Side-chain changes in an antibody Fv against a DUF5678 protein

The target is a DUF5678 domain-containing protein from Cyanophyceae, or possibly one domain of it. Its site combines leucine-rich helical surface with neighbouring loops and a strand, mixing hydrophobic and charged residues.

Target sequence: MSMSEISVEELAGILEKDNQWLADHYDDLIQKYPGKTVAIENGEVVAVGNDYGDVYRPFLKEKRLVMPLVVEVPHPDDRHDGVLLSFR

Starting Fv: VH: EVQLVESGGGLVQPGGSLRLSCAASGFTFSLFDMHWVRQAPGKGLEWVASIELVLGRTSYADSVKGRFTISADTSKNTAYLQMNSLRAEDTAVYYCAREHPQGRPIPPDDPDDDGIYWGQGTLVTVSS VL: DIQMTQSPSSLSASVGDRVTITCRASQSIFSQLAWYQQKPGKAPKLLIYSASFLQSGVPSRFSGSRSGTDFTLTISSLQPEDFATYYCQQSRVYPYTFGQGTKVEIK

This is the structural model for those sequences.
């Protein structure tokens, strides 16, 4: 039995929770972290950095079931409508 | 070893229908997003459709909306592209590709691997 | 829809040359840009993801960078096996869109 396998139901729960949290808090992220990149996990900002690589690379060294959601936060002036799908 | 094998291409008349298959192996199929991307002869790449198997969402390019349907059968580890009302401009090599949902690596994939893999394609020719 | 304007459409260079290919997005896509290499008769191969990350197994002579909505693929020292067509692709929003491609020919 491998700890490295995740069920569809578990992954769906993680994706849906993070999507809903991001939608609910997008305006707050823009206010708190304009122009930053953030990592989100379990309804919390767990890392902040200046670009994707600074935020993502430290997590590569950790044993994890799923990597955190890493989102680039716009400046208020560059904001567009809504929260969009994250894709690497 | 991750493998994607497209099939179902061929010659069809305008207005006809064709179903493409993408048989997947070497990974847990139901955990991934699947895409169809096409390339007309001598031309560039065009995204066609996506299905997000975990979240159950589908998306289509405007050029194919209403004519093409992406689907999957997780019991067969196979994604499909049903193509109806085919036109000459649909002539292309059709590739399937897989992707991590939200770009988030999932085990057992290496977190340094973006998780994007492509098949070798299947040719669809729409001609009188 | 986001248009990806890629340039040049083709170029010729010698082995050892530094080659630069650019893509411009019609609106902000953050770093959600990939670079692909495609050889005749083959599927595209991912080179760079998230604008600047080198995909595993890709030679270090390939690199990517971003300045606003302008993205650059650089090959620091062109090799004979780098003869191919290169595409950028944005993944910020559906529909995902590609640049029109850049054909690189070795002199």

Numbering is sequential along each chain, not by an antibody scheme. Nothing here is measured; every structure and outcome is predicted.

Step 1 makes heavy-chain E99M and P107K. Glu99 has no consistent target partner, and Pro107 rests on target Leu65. Honestly, the mutant looks like a wash in the prediction, so the starting design remains the running best. Lys107 reaches target Glu5 and forms a backbone hydrogen bond with target Leu65. Contacts grow at target Met67 but thin elsewhere, which may balance out.

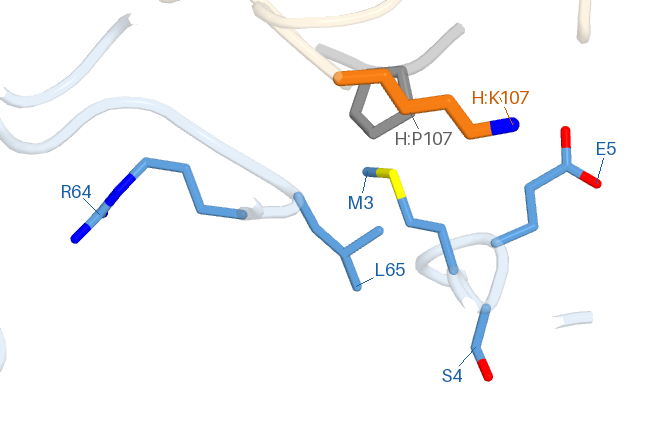
Heavy-chain P107K near target Glu5 and Leu65, with the old side chain gray, the new one orange and target residues blue. Each close-up shows one of several predicted models, with close polar atoms joined by dashes; the text goes by what most predictions agree on, which may be fewer bonds.

Step 2 makes heavy-chain P101I and I106F, where the old residues touch target Leu15 and Leu11, respectively. Predicted affinity versus the running best is lower, and both are dropped. Ile101 only grazes the two leucines. Phe106 keeps target Leu11 and adds Ile6, which heavy-chain Leu31 loses, so the added bulk may just displace existing packing.

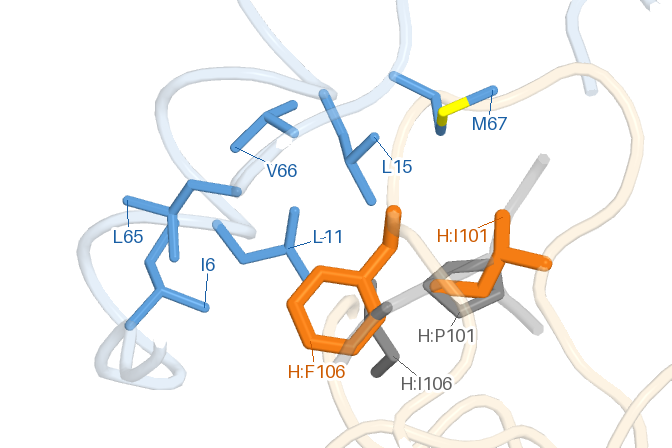
Heavy-chain P101I and I106F beside target Ile6, Leu11 and Leu15.

Step 3 pairs heavy-chain P101Y with light-chain S91E. Pro101 touches target Leu15, while Ser91 brushes target Arg88. The pair yields a looser predicted binder and is discarded. Tyr101 covers target Leu11 and Leu15, and Glu91 finds no lasting partner. The Fv shifts, taking heavy-chain Leu31 off target Ile6 and Val8, a plausible source of the loss.

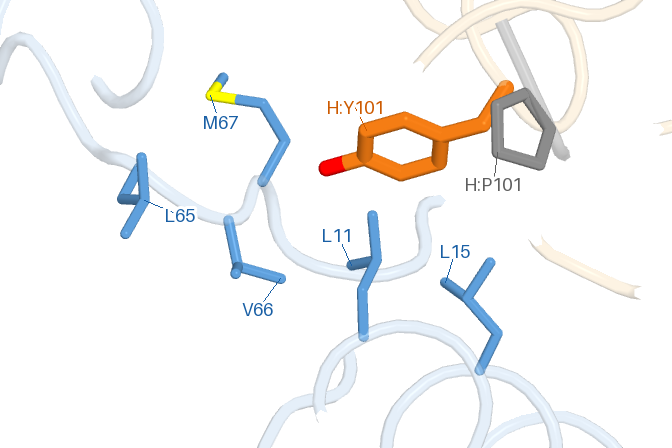
Heavy-chain P101Y near target Leu11 and Leu15.

Step 4 makes light-chain S31N and S91N. Ser31 hydrogen-bonds to target Glu72, and Ser91 grazes target Arg88. In silico, the pair should lower affinity sharply, and it is dropped. No reliable binding arrangement emerges, so contacts cannot explain the result.

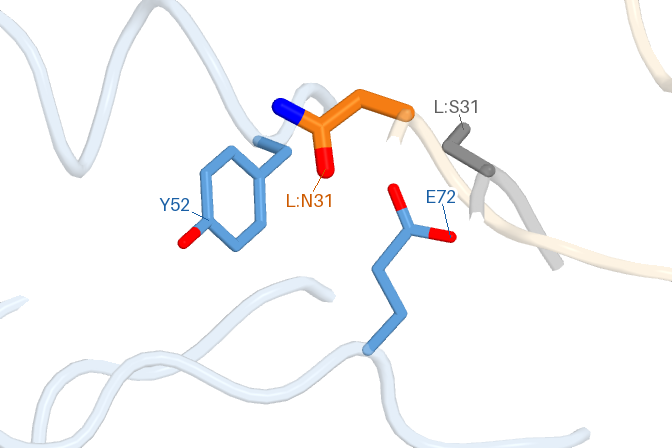
Light-chain S31N with target Tyr52 and Glu72.

Step 5 combines heavy-chain G103N and light-chain F53V. Gly103 has no regular contact, whereas Phe53 lies across target Tyr52, Gly53 and Arg57. Versus the running best, the variant is predicted to be much the weaker binder and is set aside. Its placement is uncertain. Valine may cover too little of the helix, or the heavy-chain loop may need glycine's flexibility.

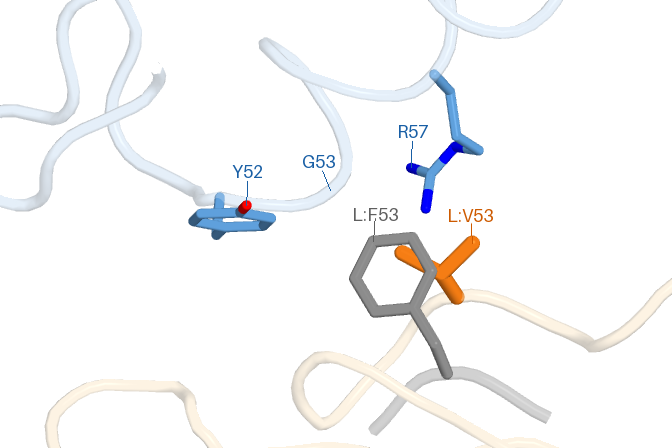
Light-chain F53V with target Tyr52, Gly53 and Arg57.

Step 6 makes heavy-chain Q102F and light-chain R92N. Gln102 touches target Leu15 and hydrogen-bonds to target Asn19; Arg92 leans on target Leu84. The modelled mutant looks like a step backward and is not kept. In a shifted complex, Phe102 meets target Leu15, Asn19 and Arg88, while Asn92 hardly reaches the target. A phenyl ring cannot replace glutamine's hydrogen bond, which may contribute.

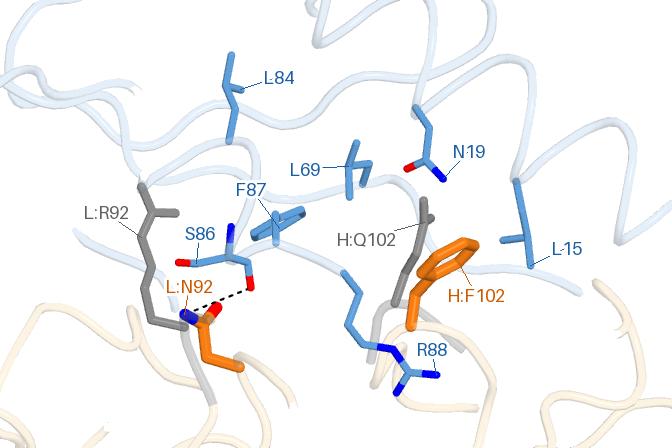
Heavy-chain Q102F and light-chain R92N among target Leu15, Asn19, Leu84 and Arg88.

Step 7 pairs heavy-chain L55I with light-chain F53W. Leu55 sits on target Leu15 and Glu16, and Phe53 on target Tyr52, Gly53 and Arg57. Computed affinity is far lower than for the running best, which stands. There is no trustworthy complex to inspect. Both a smaller and a larger residue at light-chain 53 accompany large losses, hinting at a fit specific to phenylalanine, though neither is tested alone.

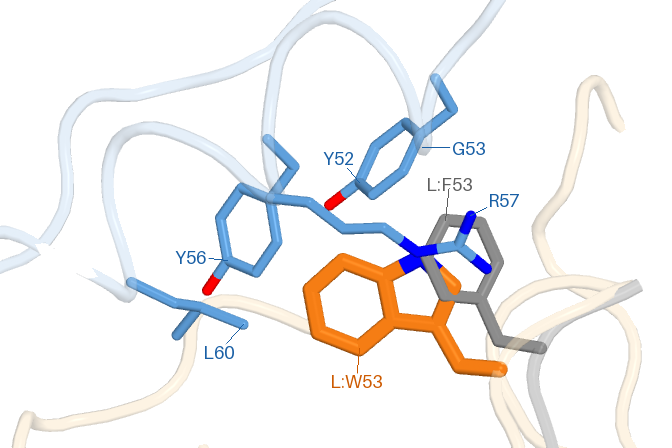
Light-chain F53W beside target Tyr52, Tyr56 and Arg57.

Step 8 makes light-chain R92I and Y94P. Arg92 touches target Leu84, and Tyr94 has no stable contact. These changes yield a looser binder in the model and are dropped. Ile92 meets target Val83, and Pro94 stays unengaged. The Fv moves and heavy-chain Arg104 loses its hydrogen bond to the target Met67 backbone, so the cost may arise away from the altered loop.

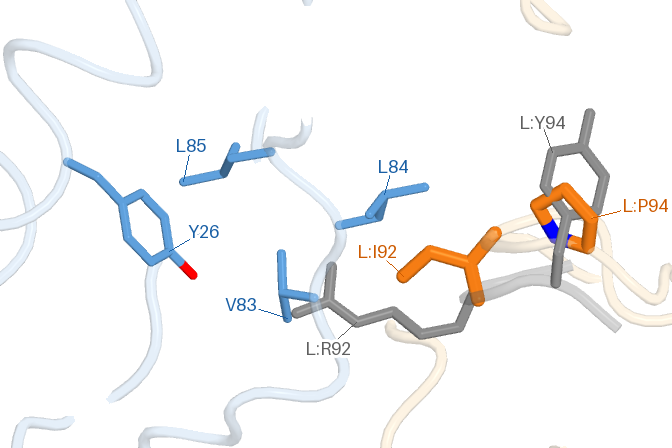
Light-chain R92I and Y94P near target Val83 and Leu84.

Step 9 combines heavy-chain P105S and light-chain S91A. Pro105 nestles against target Tyr56 and Met67; Ser91 skims target Arg88. In silico, this should lower affinity, so neither is kept. Ala91 retains the glancing contact, but Ser105 disengages. Losing the proline ring's nonpolar packing seems the likelier cause.

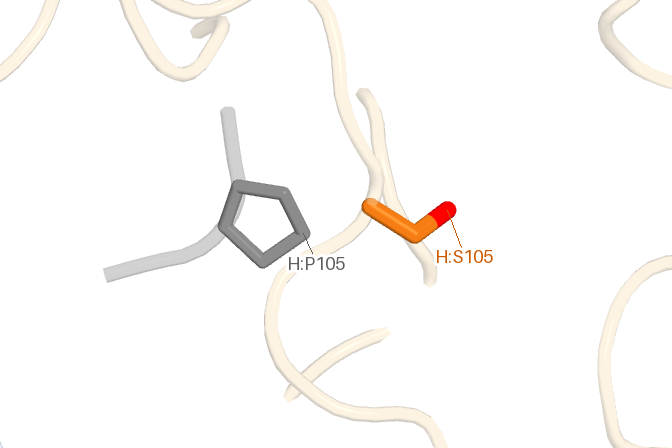
Heavy-chain P105S, with the old binder overlaid on the new pose and no target residue near enough to draw.

Step 10 makes heavy-chain E99A and P101W. Glu99 lacks a regular partner, and Pro101 touches target Leu15. The variant is expected to be a far weaker binder than the running best and is discarded. It cannot be placed reliably. All three larger replacements for Pro101 occur in losing pairs, suggesting limited room or a need for proline's rigidity.

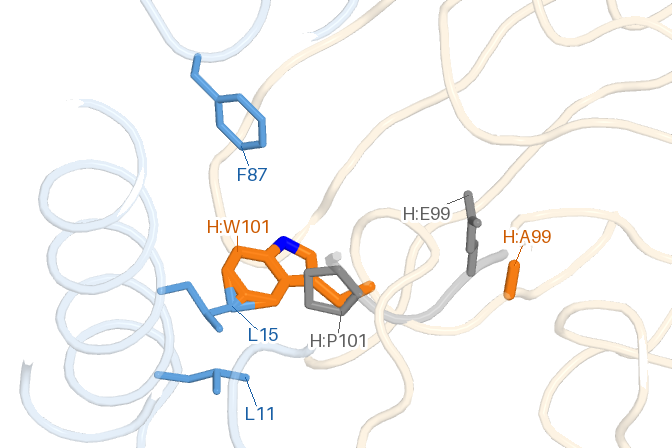
Heavy-chain E99A and P101W with target Leu11, Leu15 and Phe87.

Step 11 makes heavy-chain L55F and G103L. Leu55 contacts target Leu15 and Glu16, while Gly103 has no persistent partner. The prediction looks like a long step backward, and both are dropped. The binding mode is unresolved. As in step 5, removing glycine may strain CDR-H3, though the partner change could also matter.

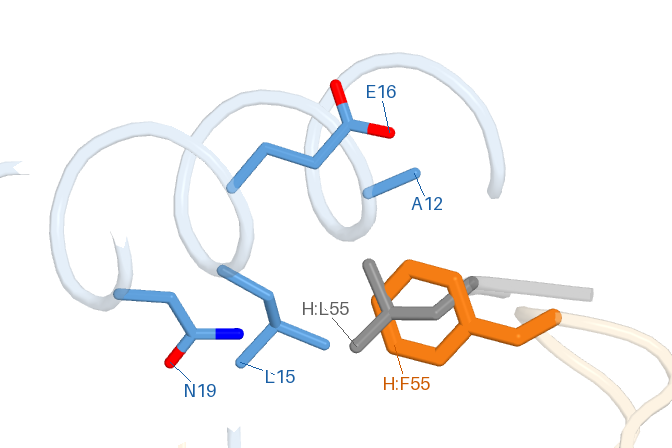
Heavy-chain L55F near target Ala12, Leu15 and Glu16.

Step 12 pairs heavy-chain P107L with light-chain F30W. Pro107 rests on target Leu65, and Phe30 on target Glu72. Predicted affinity is higher, and this variant becomes the running best. The Fv shifts, with Leu107 reaching target Leu11 and Trp30 spanning target Val71 and Glu72. Both larger side chains may bury more nonpolar surface, but their contributions cannot be separated.

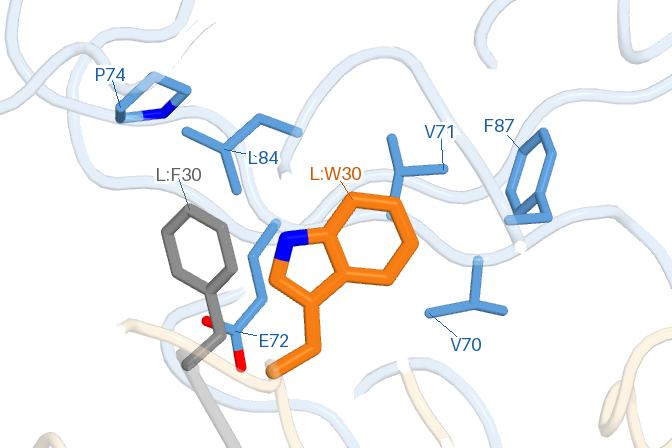
Light-chain F30W beside target Val71, Glu72 and Phe87.

Step 13 makes heavy-chain L31Y and light-chain Q32K. Leu31 now touches target Val8 and Leu11; Gln32 has no consistent contact. The pair yields a tighter predicted binder and is carried forward. Tyr31 keeps both contacts, adds target Ile6 and hydrogen-bonds to its backbone, while Lys32 just brushes target Arg88. Heavy-chain Arg104 also bonds again to the target Met67 backbone, a link lost in step 12. Tyrosine plausibly suits a hydrophobic patch edged by exposed backbone, though it is not tested alone.

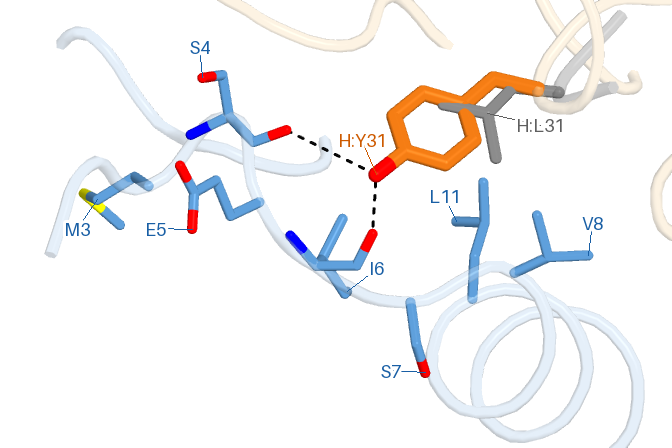
Heavy-chain L31Y with target Ile6, Val8 and Leu11.

Step 14 combines heavy-chain Y31K and light-chain V93Y. Tyr31 holds target Ile6, Val8 and Leu11, and Val93 touches target Ser86. In silico, the pair should lower affinity greatly, and it is dropped. No dependable complex results. Charged lysine probably suits that nonpolar patch poorly, and Tyr93 may add crowding.

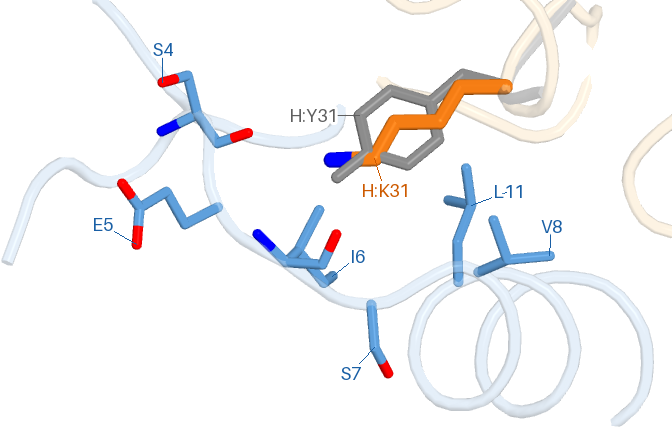
Heavy-chain Y31K, overlaid on the earlier design's pose, near target Ile6, Val8 and Leu11.

Step 15 makes heavy-chain L55F and R104G. Leu55 touches target Ala12, Leu15 and Glu16. Arg104 lies on target Leu15 and Leu69, forms a salt bridge with target Asp18 and bonds to the target Met67 backbone. The variant is predicted to be much weaker than the running best and is not kept. Phe55 retains all three contacts, but Gly104 keeps none, and neighbouring CDR-H3 residues let go of target Asn19, Met67 and Leu11. This suggests that arginine anchors the loop.

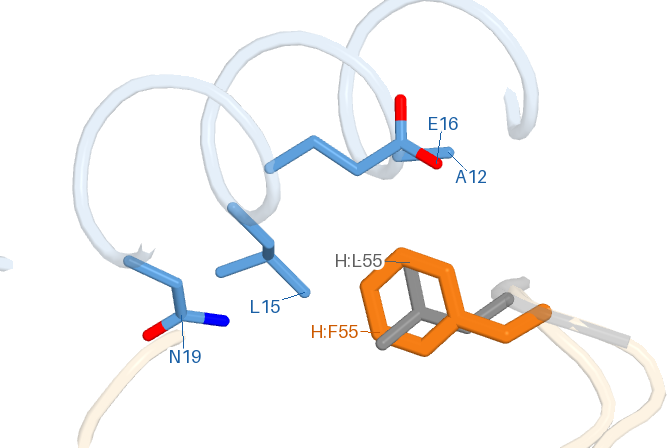
Heavy-chain L55F alongside target Ala12, Leu15, Glu16 and Asn19.

Step 16 makes heavy-chain R57K and D114L, at positions with no regular target contact. Honestly, the modelled mutant looks like an improvement, and both changes are kept. Lys57 remains unengaged and Leu114 only grazes target Leu60. Heavy-chain Arg104 adds packing against target Asp18, while some light-chain contacts with target Tyr52 and Phe87 disappear. These contacts do not explain the gain.

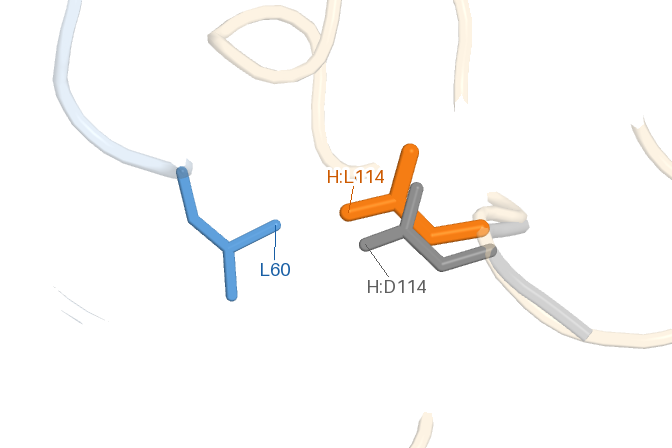
Heavy-chain D114L near target Leu60.

The overall best carries heavy-chain L31Y, R57K, P107L and D114L with light-chain F30W and Q32K. It is predicted to bind far better than the start, through a confidently modelled interface.

Final Fv: VH: EVQLVESGGGLVQPGGSLRLSCAASGFTFSYFDMHWVRQAPGKGLEWVASIELVLGKTSYADSVKGRFTISADTSKNTAYLQMNSLRAEDTAVYYCAREHPQGRPILPDDPDDLGIYWGQGTLVTVSS VL: DIQMTQSPSSLSASVGDRVTITCRASQSIWSKLAWYQQKPGKAPKLLIYSASFLQSGVPSRFSGSRSGTDFTLTISSLQPEDFATYYCQQSRVYPYTFGQGTKVEIK

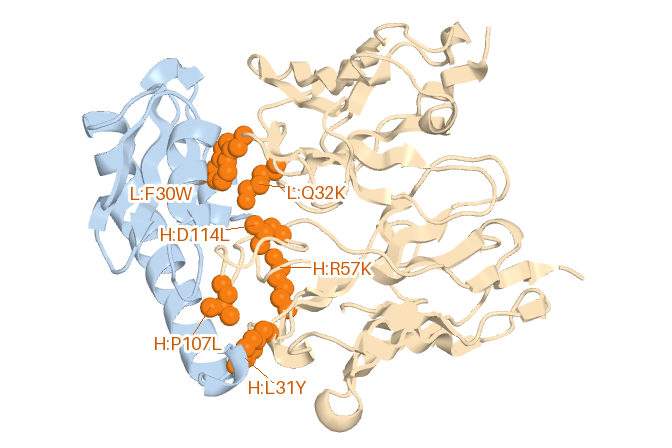
The whole final complex, with the target pale blue, the binder pale orange and side chains that differ from the start as orange spheres.

For this target, the predictions favor hydrophobic cover with well-placed polar anchors, though every change is assessed in a pair. On the heavy chain, that means an aromatic hydrogen-bond donor, Tyr31, by target Ile6, Val8 and Leu11, with nonpolar Val54, Leu55, Ile106 and Leu107 along the same N-terminal region. Heavy-chain Gln102 supplies an amide for target Asn19, Arg104 a long cation for target Asp18, and Pro105 a compact ring for target Tyr56 and Met67.

On the light chain, they favor aromatic Trp30 at target Val71 and Glu72, Phe53 on the helix bearing target Arg57, and positive Arg66 opposite target Glu72. In the final model, target Arg88 is met by acidic heavy-chain Asp33, Glu52 and Glu99, and by light-chain Lys32, Tyr94 and Tyr96. The predictions argue against enlarging heavy-chain Pro101 or Gly103, stripping heavy-chain Arg104 or Pro105, placing lysine at heavy-chain 31, and replacing light-chain Phe53, Ser91 or Arg92.